A small helical binder meets a mixed chemical problem on this target, an armadillo repeat-containing protein from Daphnia. The site interleaves hydrophobic side chains with amides and charged groups, so covering the former risks taking water away from the latter. All the structures and binding effects described here are computed, not measured.

Target sequence: MFTTRKQLYRKSGKKGVDRFEFLQELVNEFYQSNSLESQEQVLANLANFAYDPLNYDYIRELKIIELFLNGLQSRNPFFVEYCLKGICNLSNDPLNQEIIFKHKGLNHIKEFVKSENPDLVKHGLTTLIFLLSSAFPSDVATSDLIAQIQLLKHSENQNIKNLATIFLEESSGISSG

Starting binder, 63 residues: MTLKEKFARAVIENSPENAEILEEVADELEEAAEEGEDPELIERQFFNVLTYLLIDSFPPWDR

A model of the two together, with the target as the first chain:
């Protein structure tokens, strides 16, 4: 009970403020701020909003997916973490997937399966699983990526092992293009 | 077996107590459906809960 309600209540921006306007202010603050700490907090908040599919229309209109994709290339590890979590949270949606592909996000996301940080591996691999159901599954299910993920089936991390197994099952019916 | 079913299986096999958490989430989402919420939105919300449990990761909003 409380865990379920707690998960739902953890969606920031449920304070009775106009949701679109609040998200716009967060995006404005990210671009205008000179403080890395402020920018990190904004990205964390935006990633939280990406958890709820209710926000996906607003997120697309405000170009927050593109903001996250740019953040994946940052040298700041908090930018990378929060942006990847945001992408993962919104990647099971066909319109969001289209934007990820259009802005060349796939190759950056693929790199996370090689990360030494298991949280980045888990979020990257989960995002790739969702992208297998997209309009471009052959772009995801390449022989190089499949070989890399086959190594992850032997991970000591049970969550990574589960995700790798699911990816390989989902990819088995896809013709490599 | 659908992708959602594969996620659910892994979540429950990983920790049997997750089954109770999923039942509580399903009850909350059924209430939202009775209040007229979009069925496609409800399905995606449930899928995101499964994903969160499967990753067993500390998301930014848990702080």

The binder's first helix lies against target I129, F130 and I166. Its third helix runs from target P53 to H123 and leads into a terminal loop. Each candidate makes three mutations in the running best, which is initially the starting binder.

## Candidate 1

As for N14->G, R44->Y and F47->A, the binder is predicted to end up binding worse. G14 gives up hydrogen bonds to target N159 and N162, and A47 no longer reaches target F130. Y44 lies against target P53, N92 and D93, but cannot keep arginine's salt bridge to D93. The pose shifts, and any of these losses could contribute.

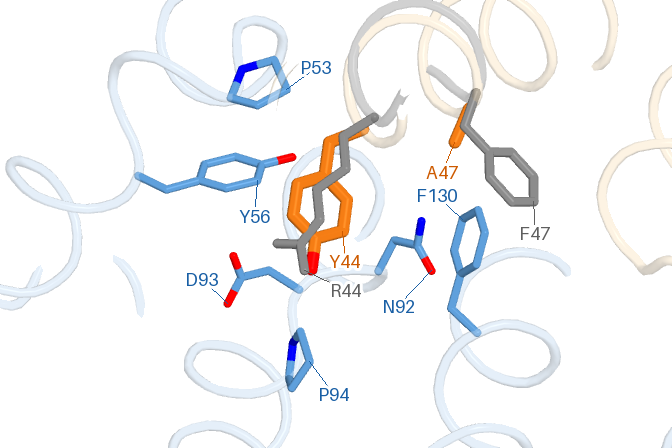
R44->Y and F47->A near target P53, N92, D93 and F130, with old side chains gray, new ones orange and target residues blue. Each close-up shows one of several predicted models, with close polar atoms joined by dashes; the discussion ignores those that don't recur across predictions.

## Candidate 2

Following E24->H, D56->T and W61->S, the modelled complex is about equally stable, and the starting binder is retained. Position 24 hardly meets the target with either side chain. T56 loses a backbone hydrogen bond to target K122, and S61 loses tryptophan's contact with target N48. These loop contacts seem dispensable, although new contacts in the shifted pose may compensate.

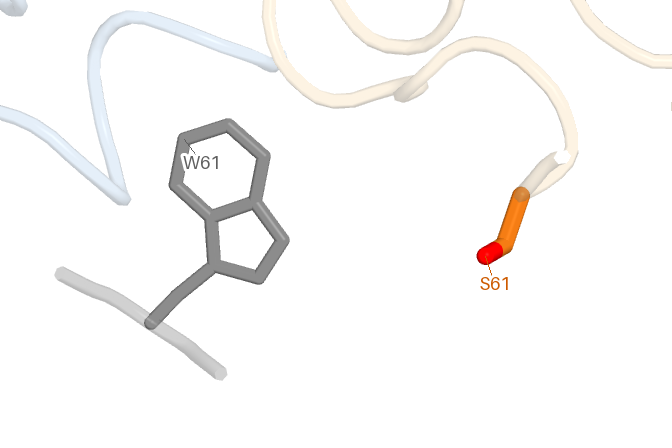
W61->S, with the old binder laid onto the new pose and no target residue close enough to be drawn.

## Candidate 3

The combination of L3->V, N14->R and E24->Q is predicted to be roughly binding-neutral and is not kept. The shorter V3 still meets target I129 and E170 but leaves F130. R14 retains a hydrogen bond to target N159, and Q24 has no lasting contact. A smaller aliphatic residue appears tolerable at position 3.

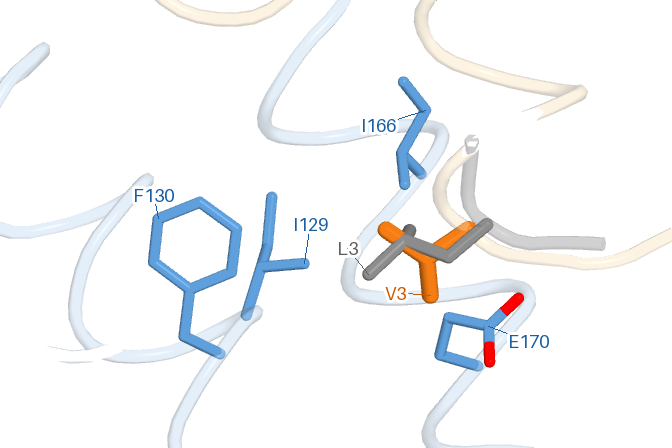
L3->V beside target I129, F130, I166 and E170.

## Candidate 4

For the binder carrying F7->G, E24->K and R44->Q, the computed association is strongly disfavored relative to the running best. The ring of F7 covers target I129, F130 and I166, whereas glycine only grazes I166 and is also a poor helix former. Q44 stays near target P53 but loses the D93 salt bridge, and K24 is off the interface. Uncovering the hydrophobic patch is a plausible cause, though it is not isolated here.

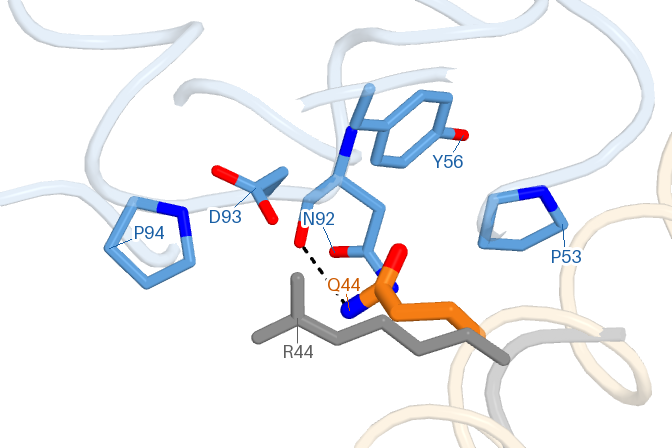
R44->Q beside target P53, Y56, N92 and D93.

## Candidate 5

Together, L3->E, V49->L and F58->E in the binder are expected to lower affinity sharply. No reliable bound arrangement emerges, so only the old contacts can guide us. A glutamate at position 3 would bring negative charge to target I129 and F130, next to the like-charged E170. V49 only brushes target Y51, while F58 hydrogen-bonds to target K85 through its backbone.

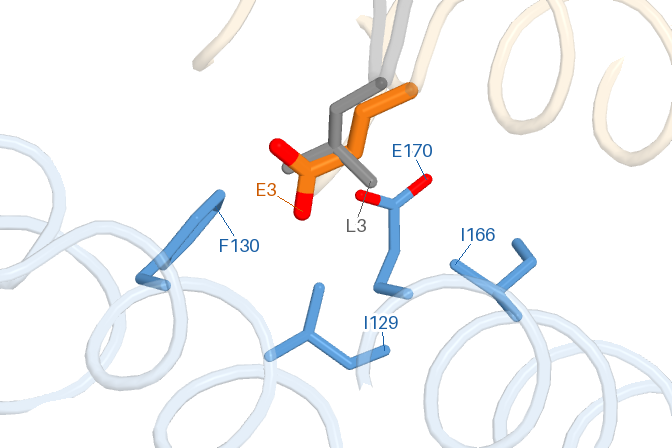
L3->E with target I129, F130, I166 and E170.

## Candidate 6

With K6->G, E28->D and L53->I, the binder likely ranks far below the running best in predicted binding. Lysine suits its site: its carbon chain rests on target I166 and its amine pairs with target E169 and E170. Glycine does neither. D28 scarcely reaches target R10, and I53 has no stable target contact, though both changes could weaken the binder's helices.

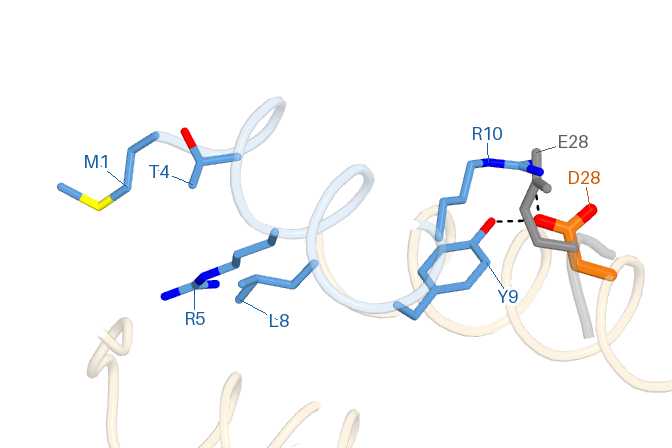
E28->D near target M1, R5 and R10.

## Candidate 7

As for R44->Y, N48->F and W61->L, the binder comes out binding worse in the prediction. The amide of binder N48 hydrogen-bonds to target Y56 and to the backbone of target Y51 and N89. Phenylalanine keeps the contact with Y51 but can make none of those bonds, probably leaving polar groups unsatisfied. Y44 again forfeits the salt bridge, and L61 only skims the target.

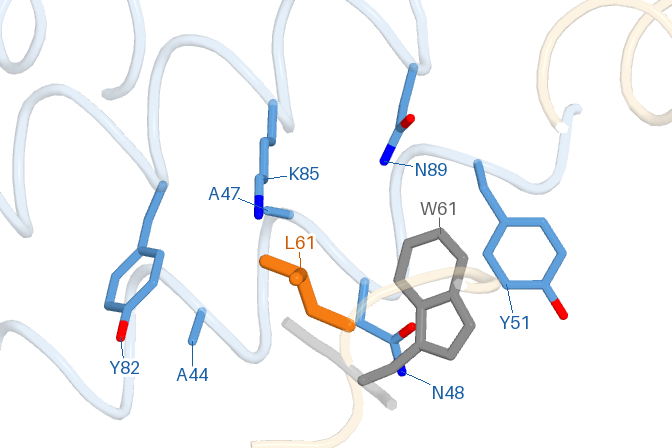
W61->L near target A44, N48 and Y51.

## Candidate 8

Following L3->F, E28->D and L54->I, the complex is predicted to be much less stable, and its geometry is too uncertain to read. In the running best, L3 fits against target I129, F130 and E170, and binder L54 against target L163. A rigid ring could crowd the first site, and branching near the backbone could disturb the second. D28 replaces a residue with no regular target contact.

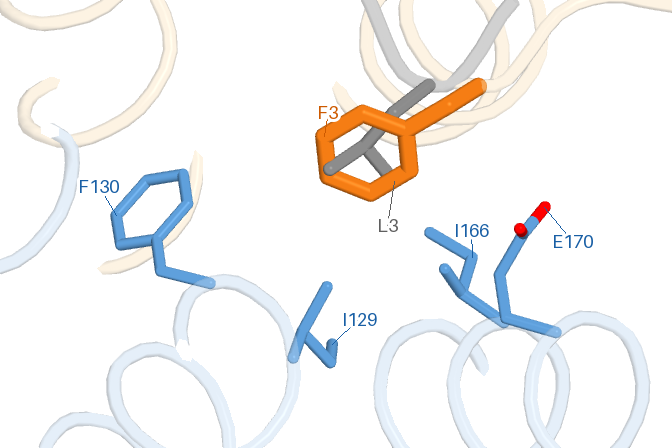
L3->F with target I129, F130, I166 and E170.

## Candidate 9

The set K6->R, Q45->G and I55->Y is a predicted loss for binding. R6 preserves the salt bridges to target E169 and E170. G45 loses a hydrogen bond to target D52 and most of its contact with P53. Y55 reaches target L163 and hydrogen-bonds to T126, but the backbone bonds from position 55 to target K122 and N159 disappear. The added bulk may displace the end of the helix, or the glycine may loosen it.

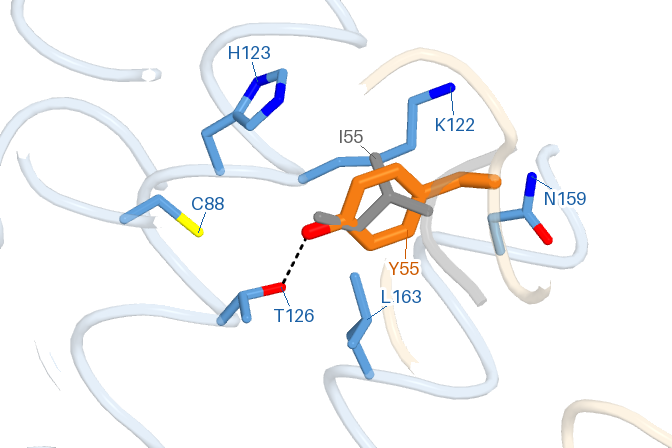
I55->Y among target K122, H123, T126, N159 and L163.

## Candidate 10

For the binder carrying F7->R, A10->R and R44->H, predicted association is heavily disfavored relative to the running best, with no dependable pose. R7 would put a charge on the hydrophobic patch around target F130, and R10 would need room where a small alanine meets target N162. H44, shorter and mostly neutral, is unlikely to replace the salt bridge to target D93.

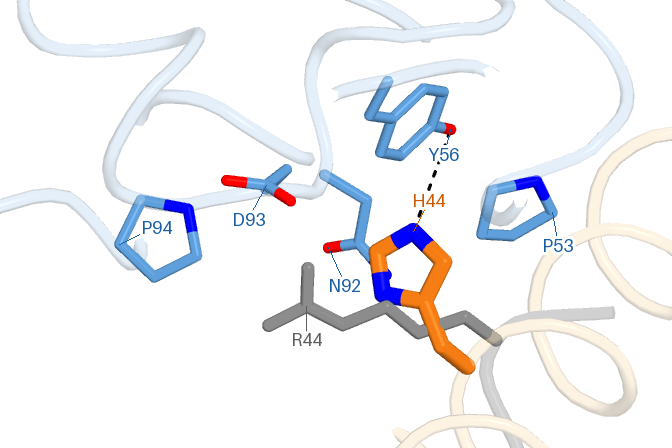
R44->H with target P53, Y56, N92 and D93.

## Candidate 11

Together, A32->K, L41->I and R44->L in the binder are expected to raise affinity, and this candidate becomes the running best. L44 gives up the salt bridge yet nestles against target P53, Y56, N92 and D93. I41 keeps the contacts with target P53 and L54, while K32 stays clear of the target. As the pose shifts, binder L54 gains a backbone hydrogen bond to target N159.

The salt bridge is evidently not essential. Leucine may fit this partly nonpolar hollow better than tyrosine, glutamine or histidine, although no candidate tests it alone.

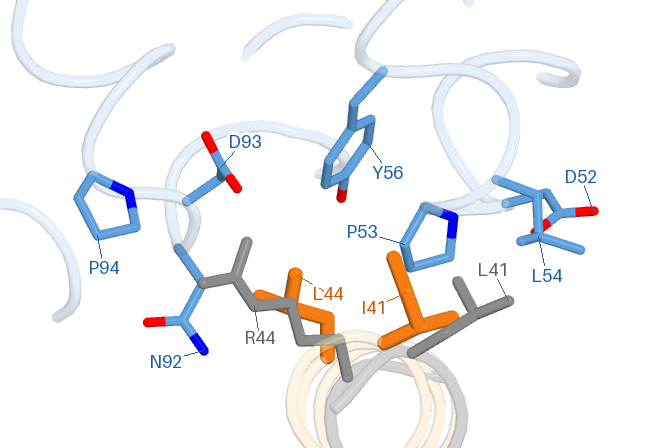
R44->L and L41->I beside target P53, L54, Y56, N92 and D93.

## Candidate 12

With F7->M, N14->A and I55->T, the binder likely ranks above the running best in predicted binding, and all three mutations are carried forward. M7 contacts only target F130, a narrower footprint than the ring's, and A14 drops the hydrogen bond to target N159. T55 stays against target K122 and H123 and restores a backbone hydrogen bond to K122 that candidate 11 lacks. That bond, methionine's flexibility or alanine's preference for helices may help, but the contacts alone do not explain the gain.

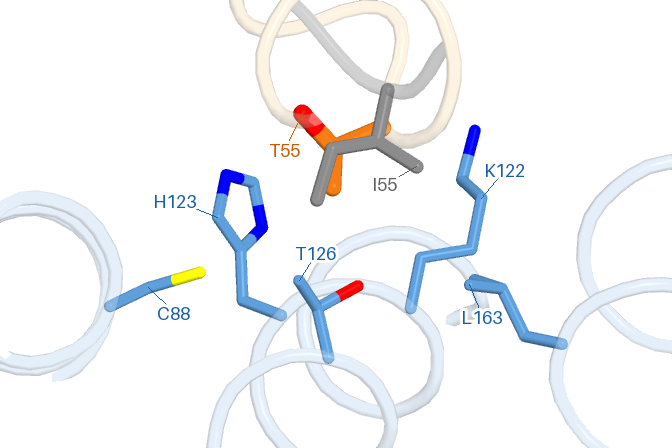
I55->T beside target K122, H123 and T126.

## Candidate 13

As for M7->F, V11->A and I41->Y, the binder is computed to bind worse. F7 regains its broad contact with target T126, I129, F130 and I166, and Y41 meets target P53 and L54 as isoleucine does. Position 11 has no persistent target contact, though alanine could weaken packing inside the binder. The cause is unclear, but touching more of the target does not guarantee a better prediction.

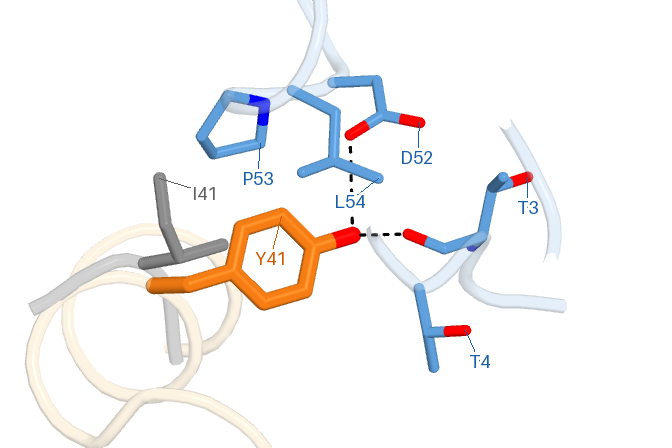
I41->Y beside target D52, P53 and L54.

## Candidate 14

Following E13->D, Q45->M and W61->I, the complex is predicted to be about as stable as before, so the running best stands. D13 hydrogen-bonds to target Q158 and N162, M45 extends from target P53 to F2 and L54, and I61 trades target M1 for N48 and F49. These additions bring no clear benefit, perhaps because they lie at the exposed rim of the interface.

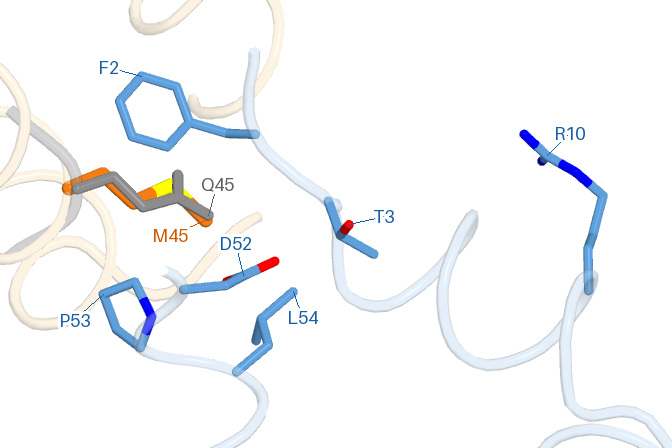
Q45->M near target F2, P53 and L54.

## Candidate 15

The combination of A33->R, Q45->M and T51->A is essentially binding-neutral in the prediction and is not adopted. M45 again spreads over target F2, P53 and L54. A51 touches target F130 where threonine touches T126, while binder L3 loses F130. R33 is away from the target. Positions 45 and 51 both appear to accept a nonpolar replacement.

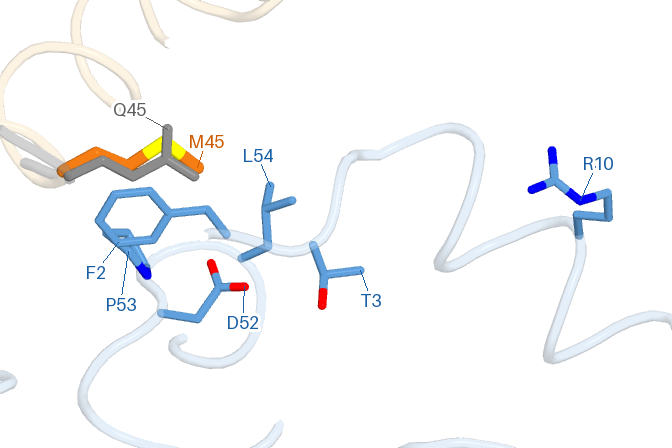
Q45->M with target F2, D52, P53 and L54.

## Candidate 16

For the binder carrying L3->F, L44->V and P59->V, the modelled association is strongly disfavored relative to the running best. F3 adds contact with target I166, but the pose shifts, pulling M7 off target F130 and binder L54 off target L163. The shorter V44 loses target N92. V59 gains contacts with target A44, Y82 and N48, but removes proline's restraint on the loop. Both candidates containing F3 fare poorly, which suggests crowding without proving it.

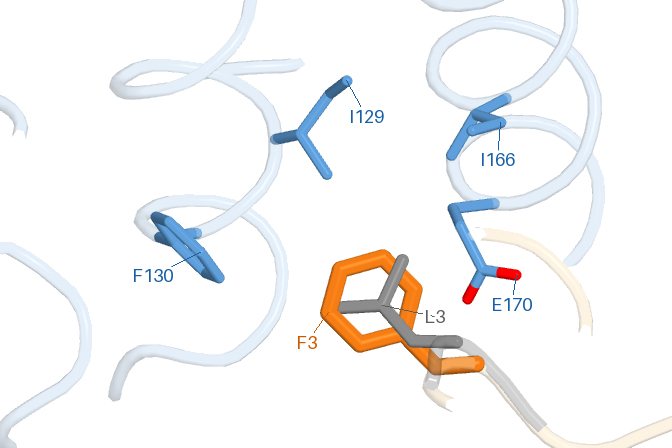
L3->F beside target I129, F130, I166 and E170.

## What the target wants

The best design is candidate 12, which carries F7->M, N14->A, A32->K, L41->I, R44->L and I55->T. It is predicted to bind far better than the starting binder, with a confidently modelled interface.

Final binder: MTLKEKMARAVIEASPENAEILEEVADELEEKAEEGEDPEIIELQFFNVLTYLLTDSFPPWDR

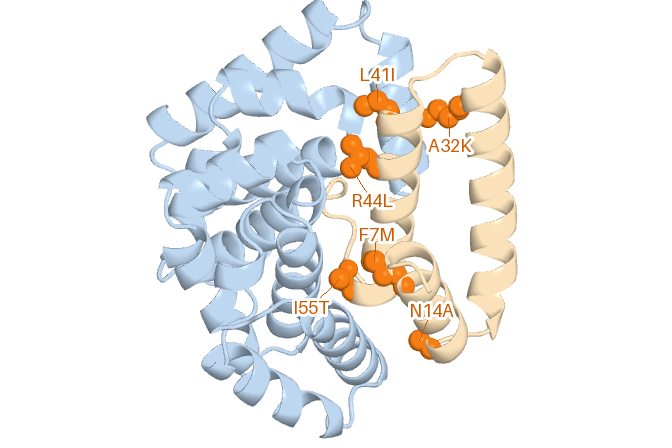
The whole final complex, with the target pale blue, the binder pale orange and side chains that differ from the start as orange spheres.

The predictions favor hydrophobic cover for target I129 and F130, supplied by binder L3, M7 and F47. Position 3 suits leucine or valine, and position 7 methionine. Beside them, a long, positive side chain at position 6 complements target I166, E169 and E170, and a small A10 fits against N162.

Along the third helix, the predictions favor aliphatic I41 and L44 around target P53, the hydrogen-bonding amide of binder N48, binder L54 against target L163, and a compact T55 beside target K122 and H123. Positions 24, 45 and 61 look more permissive.

Designs fare worse when they contain glycine at helical contact positions, charge at 3 or 7, or new aromatic rings at 3, 41, 44, 48 or 55. Because mutations always come in groups, each of these preferences is an inference.